# Side-chain swaps in a minibinder for a blue-light sensor

The target is a Flavobacteriaceae protein of the BLUF family, the sensors of blue light using FAD.

Target sequence, possibly a single domain: MNHTICYVSKLVEGYTDEDVNQIFEATQINNRRENVTGILLFGFGNFFQVLEGEKKHVESLFDIISEDTRHDNIETLIHHDIEFPIFANYSSTFNVVKSKEDLISIKKYLDFFKEKTSFSNKITRLINPFVYAP

Starting binder, 80 residues: MIRFDKLAIKVANAYRLVKEYAKAGDKEGYRRAFRDFSYFVAQAILVFNASYDDPNDQTPVAVRQRAIVEYYLKILKALQ

Predicted complex (target, then binder):
Amino acid sequence: MNHTICYVSKLVEGYTDEDVNQIFEATQINNRRENVTGILLFGFGNFFQVLEGEKKHVESLFDIISEDTRHDNIETLIHHDIEFPIFANYSSTFNVVKSKEDLISIKKYLDFFKEKTSFSNKITRLINPFVYAP
Amino acid sequence: MIRFDKLAIKVANAYRLVKEYAKAGDKEGYRRAFRDFSYFVAQAILVFNASYDDPNDQTPVAVRQRAIVEYYLKILKALQ
């Protein structure tokens, strides 16, 4: 069963941009190892992540993510079964968004999902504010 | 499911502190309050957008939540 969890969380005070880069790298490695696709963003002091994959793997990974003390105030935005993982065809693996160019590329990709417009359109709206992040 | 009202309260409280620290000239307090304000505004926007498939949803609750989000986003942009 394909499943998604989408959440936002706050970077704990005292961590730097370099710490965020290290979190990005570790997340990419771990998610790819678990065959979880999706994206991870950071902006306005917030992490935003979409996890997609087999339900047990996604939920287990989210439990681990939730215990990471480098972020807190975790809010689950989306938590339900999905017909197919949207980001699997964008890249064969998990994606970390490091630049506005990366974000624009993802938005273009999402724009082509007509049959899943409510979910794809929702993800597009969720990531759009990060265009304005410094 | 995330309650928008809880986030709106956190946004309002953080903005009040931004104004209070700015008036007092407390730079450290201001920086912390502004960080919290920007953090919770972003979360409120995300929760609103996750709650509605149509961004122009005209139900009374959606209209009020959108107005709150737009109001604080305008302030956030002005303070940056």

The target's site combines hydrophobic residues from strands (V8, F48, L77) and helix (L126, P129, F130), bordered by the loop residue F44 and the charged K10, E13, K122 and R125. The starting binder meets it mainly through helix 2.

Nothing here is measured in a lab: every structure and outcome is a computed prediction. Each variant is made from, and compared with, the best design so far, called the incumbent.

## Y39W

True or false: Y39W strengthens predicted binding. False; predicted binding gets weaker.

The binder's Y39, on helix 2, rests against target K10 and makes a backbone hydrogen bond to target N46. The variant has no reliable pose, so crowding by tryptophan's larger ring is only an inference.

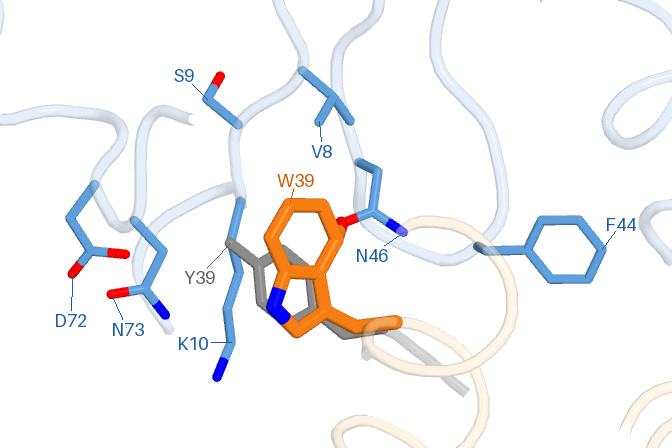
Y39W near target K10 and N46, with the old side chain gray, the new one orange and target residues blue. In every panel, a dashed line is a polar contact in that particular model; the text follows the consensus of the predictions, so the two can differ.

## I2V/Y39N/L46E/D53L

Is the binder improved by I2V/Y39N/L46E/D53L? It appears not; predicted binding worsens greatly.

In the incumbent, L46 on helix 2 nestles among target V8, F48, L77, L126 and F130, and loop residue D53 forms a salt bridge with target K122. The variant cannot be placed with confidence. Burying a charge, removing that bridge or losing the binder's Y39 ring could each contribute.

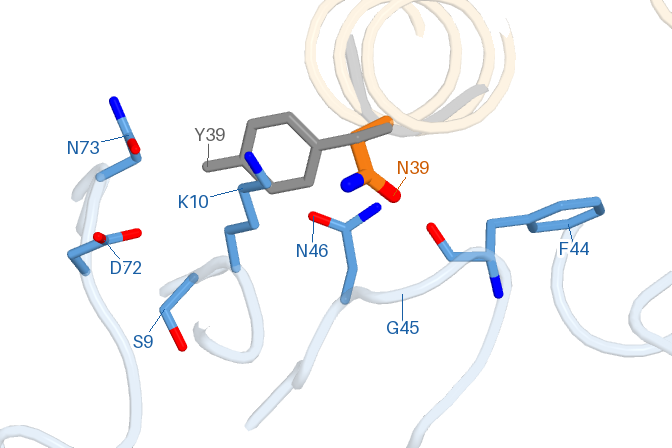
Y39N, laid onto the incumbent's pose, near target K10 and N46.

## I2V

Would I2V alone beat the incumbent at binding? Probably not; they are predicted to be even.

Neither isoleucine nor valine keeps a steady target contact from this binder loop position. The previous loss therefore probably comes from the other swaps.

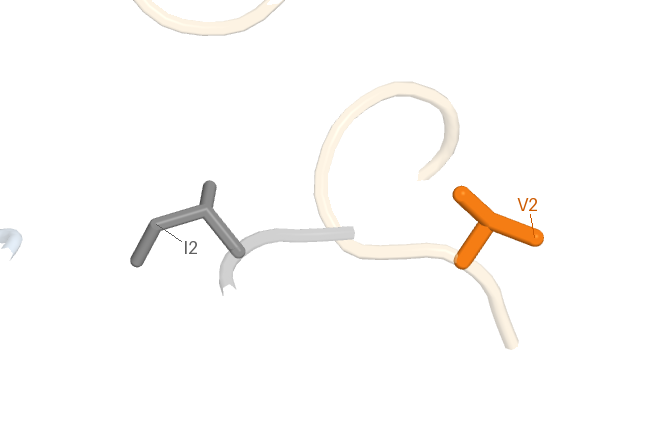
I2V, with the old binder laid onto the new pose and no target residue nearby.

## P55E

True or false: P55E is predicted to bind less tightly than the incumbent. False; the two come out roughly equal.

Proline and glutamate both lean on target R125 from a binder loop. The new charge forms no salt bridge, and an added hydrogen bond from binder N49 to the target's R125 backbone brings no evident benefit.

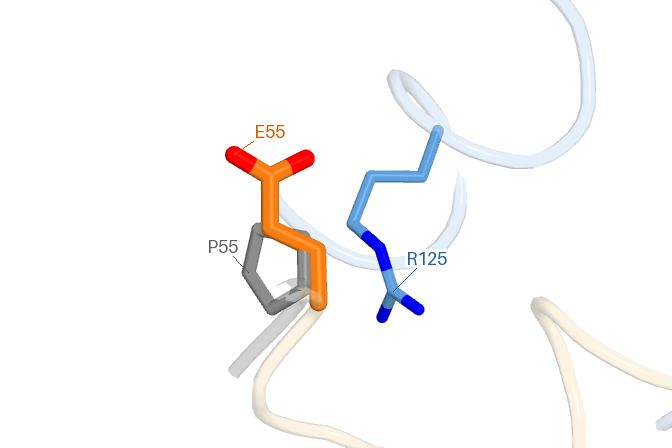
P55E beside target R125.

## A42G/Q43A/L46H/P55D

True or false: A42G/Q43A/L46H/P55D tightens modelled binding. False; it is predicted to weaken.

Beforehand, the binder's helix 2 sets A42 against target F44, Q43 against target V8 and N73, and L46 in the hydrophobic patch, while its loop residue P55 meets target R125. Afterward, no dependable pose emerges. Smaller side chains and a polar histidine plausibly erode the packing, but no single swap can be blamed.

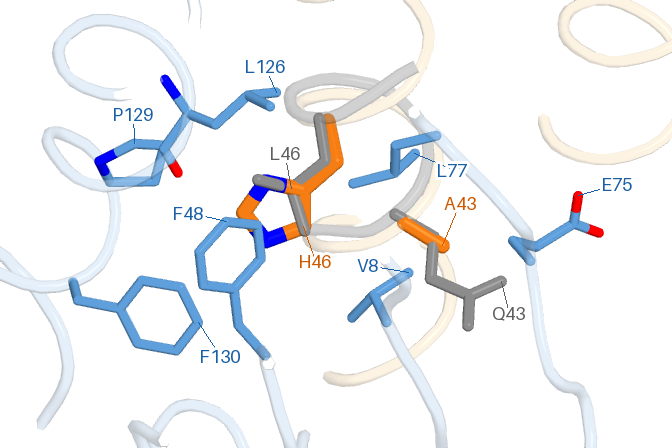
L46H and Q43A near target V8, F48, L77 and F130.

## L76E

Does L76E improve the binder? It appears not; predicted binding hardly changes.

The binder's L76, on helix 3, touches target F44, whereas glutamate lies against target Y132 in a shifted pose. Target F44 also loses binder A42 but gains binder F34 and R35, so the rearrangement may offset the losses.

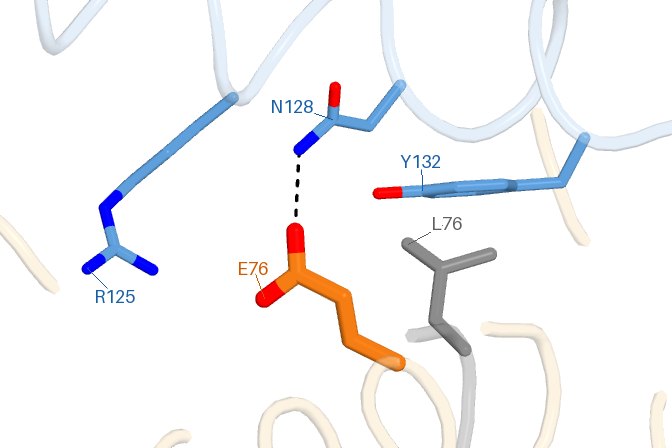
L76E near target R125, N128 and Y132, with the old binder laid onto the new pose.

## R32N

If built, would R32N outdo the incumbent? Probably not; a tie is expected.

Arginine and asparagine both merely graze target E13 from helix 2, suggesting that this charge contributes little. The starting design remains the incumbent.

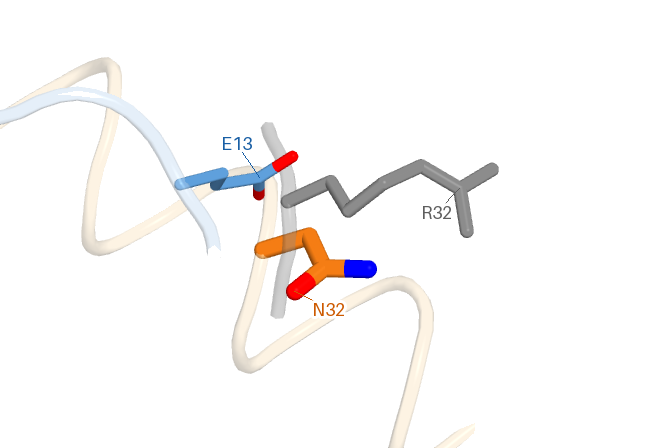
R32N beside target E13.

## A42V/N49R/L73F/K77L

True or false: A42V/N49R/L73F/K77L has weaker predicted binding than the incumbent. False; it is predicted to bind far more tightly, and all four swaps carry forward.

On binder helix 2, A42 reaches only target F44, while valine also reaches target N46 and F130. Binder R49, like the asparagine it replaces, lies along target R125, and it hydrogen-bonds to that residue's backbone.

On binder helix 3, L73 and K77 have no lasting target contact. Now F73 rests on target P129 and Y132, and binder L77 on target F44 and Y132. Binder V47 also meets target E75, and binder Q80 bonds to the target's Y132 backbone. Broader hydrophobic coverage probably explains the gain, though no swap earns the credit alone.

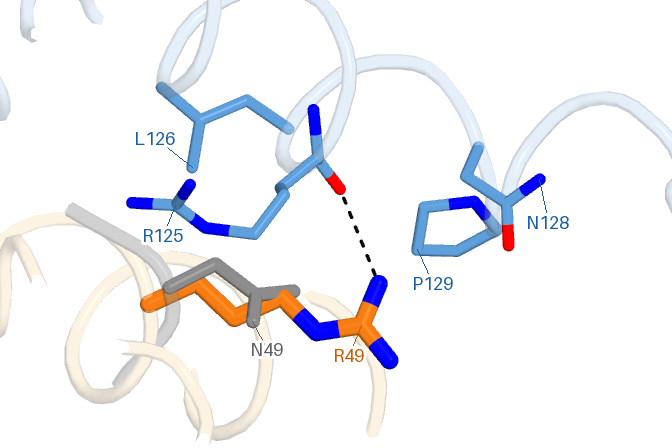
N49R near target R125, L126, N128 and P129.

## R49E

True or false: R49E raises predicted affinity over the new incumbent. False; it is essentially unchanged.

Glutamate on helix 2 still lies along target R125 and adds a salt bridge to it, while binder D53 loses its backbone hydrogen bond there. Since either charge serves, packing may matter more than sign.

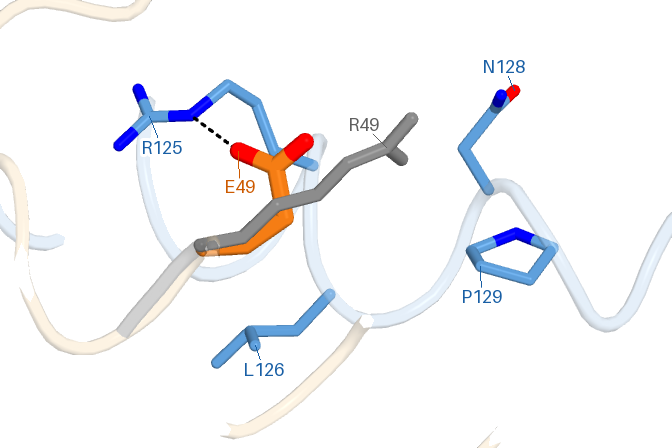
R49E near target R125 and N128.

## V42A/L46G/R49M/L77P

Is V42A/L46G/R49M/L77P an improvement? It appears not; computed binding is far weaker.

The pose shifts. On the binder, A42 retains only target F130, G46 just brushes target L77 and L126, and P77 loses hold of target F44 and Y132. Binder M49 spreads across target K122, R125 and L126. An emptied hydrophobic center and a proline in helix 3 are both plausible causes.

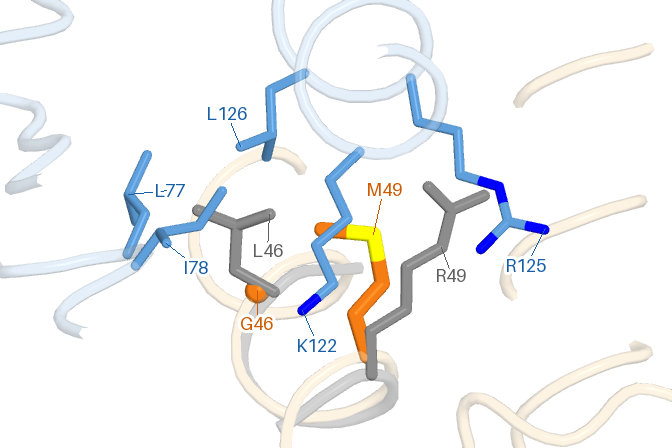
R49M and L46G near target L77, R125 and L126, with the old binder laid onto the new pose.

## K10I/D36E/Y39L/L46P

Would K10I/D36E/Y39L/L46P beat the incumbent? Probably not; it is predicted to fall far short.

The binder's K10 and D36 have little target contact to lose, unlike its Y39 and L46. No trustworthy pose results. Proline is a reasonable suspect, since it removes the central leucine and can distort helix 2, but its effect is not isolated.

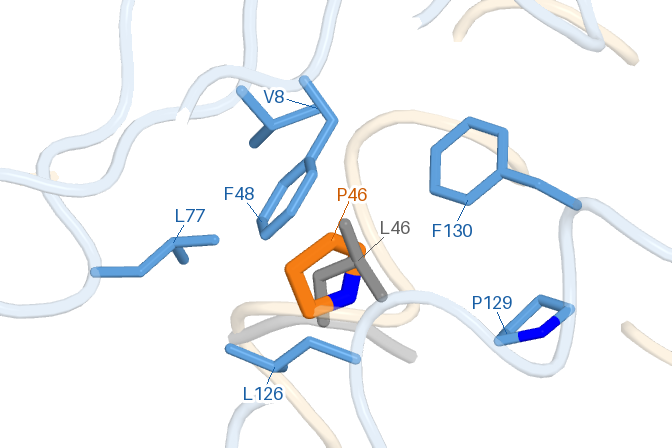
L46P, laid onto the incumbent's pose, among target V8, F48, L126 and F130.

## K10H

True or false: K10H loosens predicted binding. False; it stays roughly equal.

The binder's K10, on helix 1, only skims target N73, and histidine makes no steady contact. So marginal a touch seems dispensable.

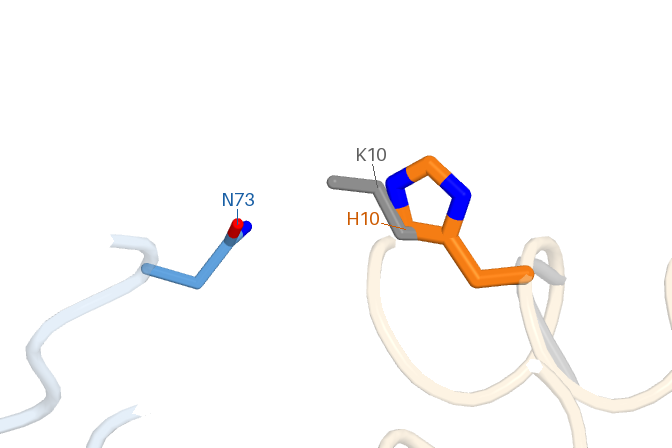
Binder K10H near target N73.

## D36W

True or false: D36W strengthens computed binding. False; the prediction barely moves.

Aspartate at this helix 2 position has no regular target partner, and tryptophan scarcely reaches target E13. A large ring presumably adds little without a surface to cover.

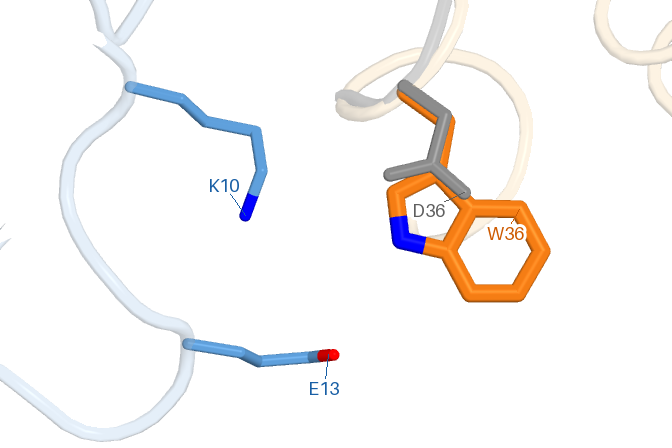
D36W near target K10 and E13.

## S38L

Is the binder improved by S38L? It appears not; predicted binding worsens sharply.

The binder's small S38, on helix 2, fits against target F44. With leucine there is no reliable pose. Although leucine often suits an aromatic neighbor, this gap may be too narrow for it.

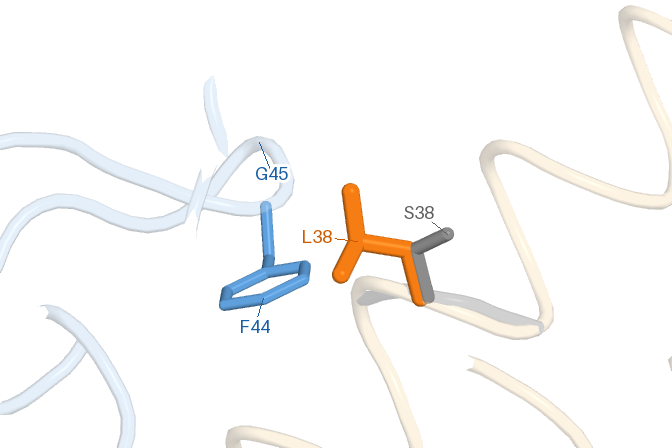
S38L, laid onto the incumbent's pose, beside target F44 and G45.

## L76K

Assuming L76K were built, would it surpass the incumbent? Probably not; its predicted binding is much weaker.

Like leucine, lysine touches target F44 from helix 3. Elsewhere, binder V42 loses target N46, binder L46 loses target F48, and binder P55 loses target R125. The lysine may unsettle the central packing. Charge alone is an incomplete explanation, because glutamate is tolerated here in the starting design, with different neighbors and a shifted pose.

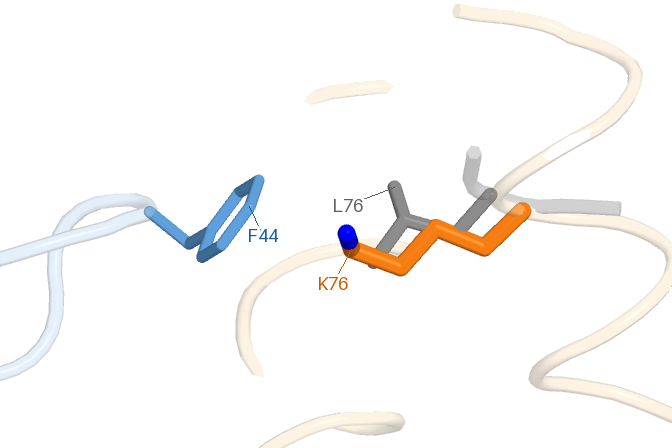
L76K beside target F44.

## Y39A

True or false: Y39A is expected to bind less tightly than the incumbent. False; predicted binding is tighter, and the swap is kept.

Alanine on helix 2 gives up tyrosine's contact with target G45 but preserves the packing against target K10 and the backbone hydrogen bond to target N46. Binder D36 gains a salt bridge with target K10, although binder V42 and P55 lose their contacts with target N46 and R125, respectively. Removing the ring may make room for that bridge, a reading consistent with the poorer result for bulky tryptophan.

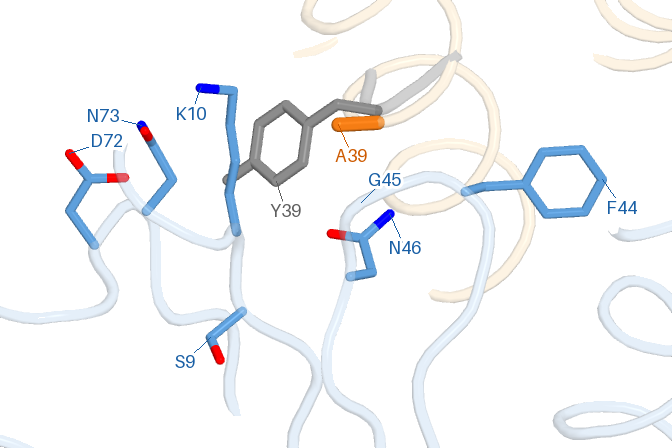
Y39A near target K10, G45 and N46.

## The resulting design

The best design is A42V/N49R/L73F/K77L plus Y39A. It is predicted to bind far better than the start, with a confidently modelled interface.

Final sequence: MIRFDKLAIKVANAYRLVKEYAKAGDKEGYRRAFRDFSAFVVQAILVFRASYDDPNDQTPVAVRQRAIVEYYFKILLALQ

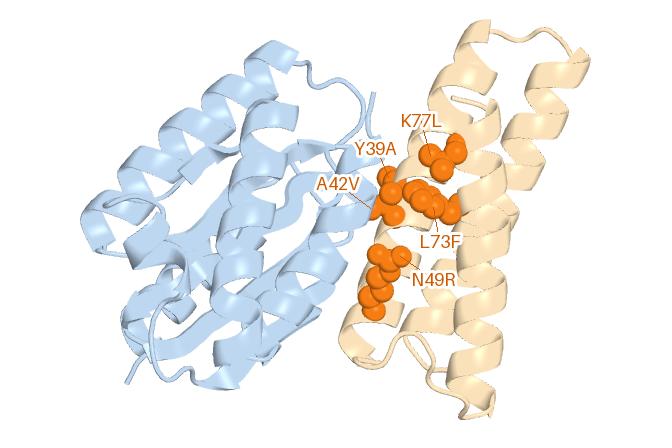
The whole final complex, with the target pale blue, the binder pale orange and side chains that differ from the start as orange spheres.

## What this target wants from a binder

The predictions favor a hydrophobic center on binder helix 2: leucine at 46 among target V8, F48, L77, L126 and F130, with binder Q43 hydrogen-bonding nearby. As a group, they favor valine at binder 42, phenylalanine at 73 and leucine at 77, covering target F44, P129, F130 and Y132. Leucine at binder 76 suits this arrangement.

Small side chains are favored at binder 38 and 39. Around the edge, binder R3, R31, R35, D36 and D53 meet opposite charges, while binder 49 accepts arginine or glutamate.

The predictions argue against leucine at binder 38, tryptophan at 39 and lysine at 76. Less conclusively, because these swaps come only in combinations, they also disfavor proline at binder 77 and any charged, polar or helix-breaking replacement for the leucine at 46.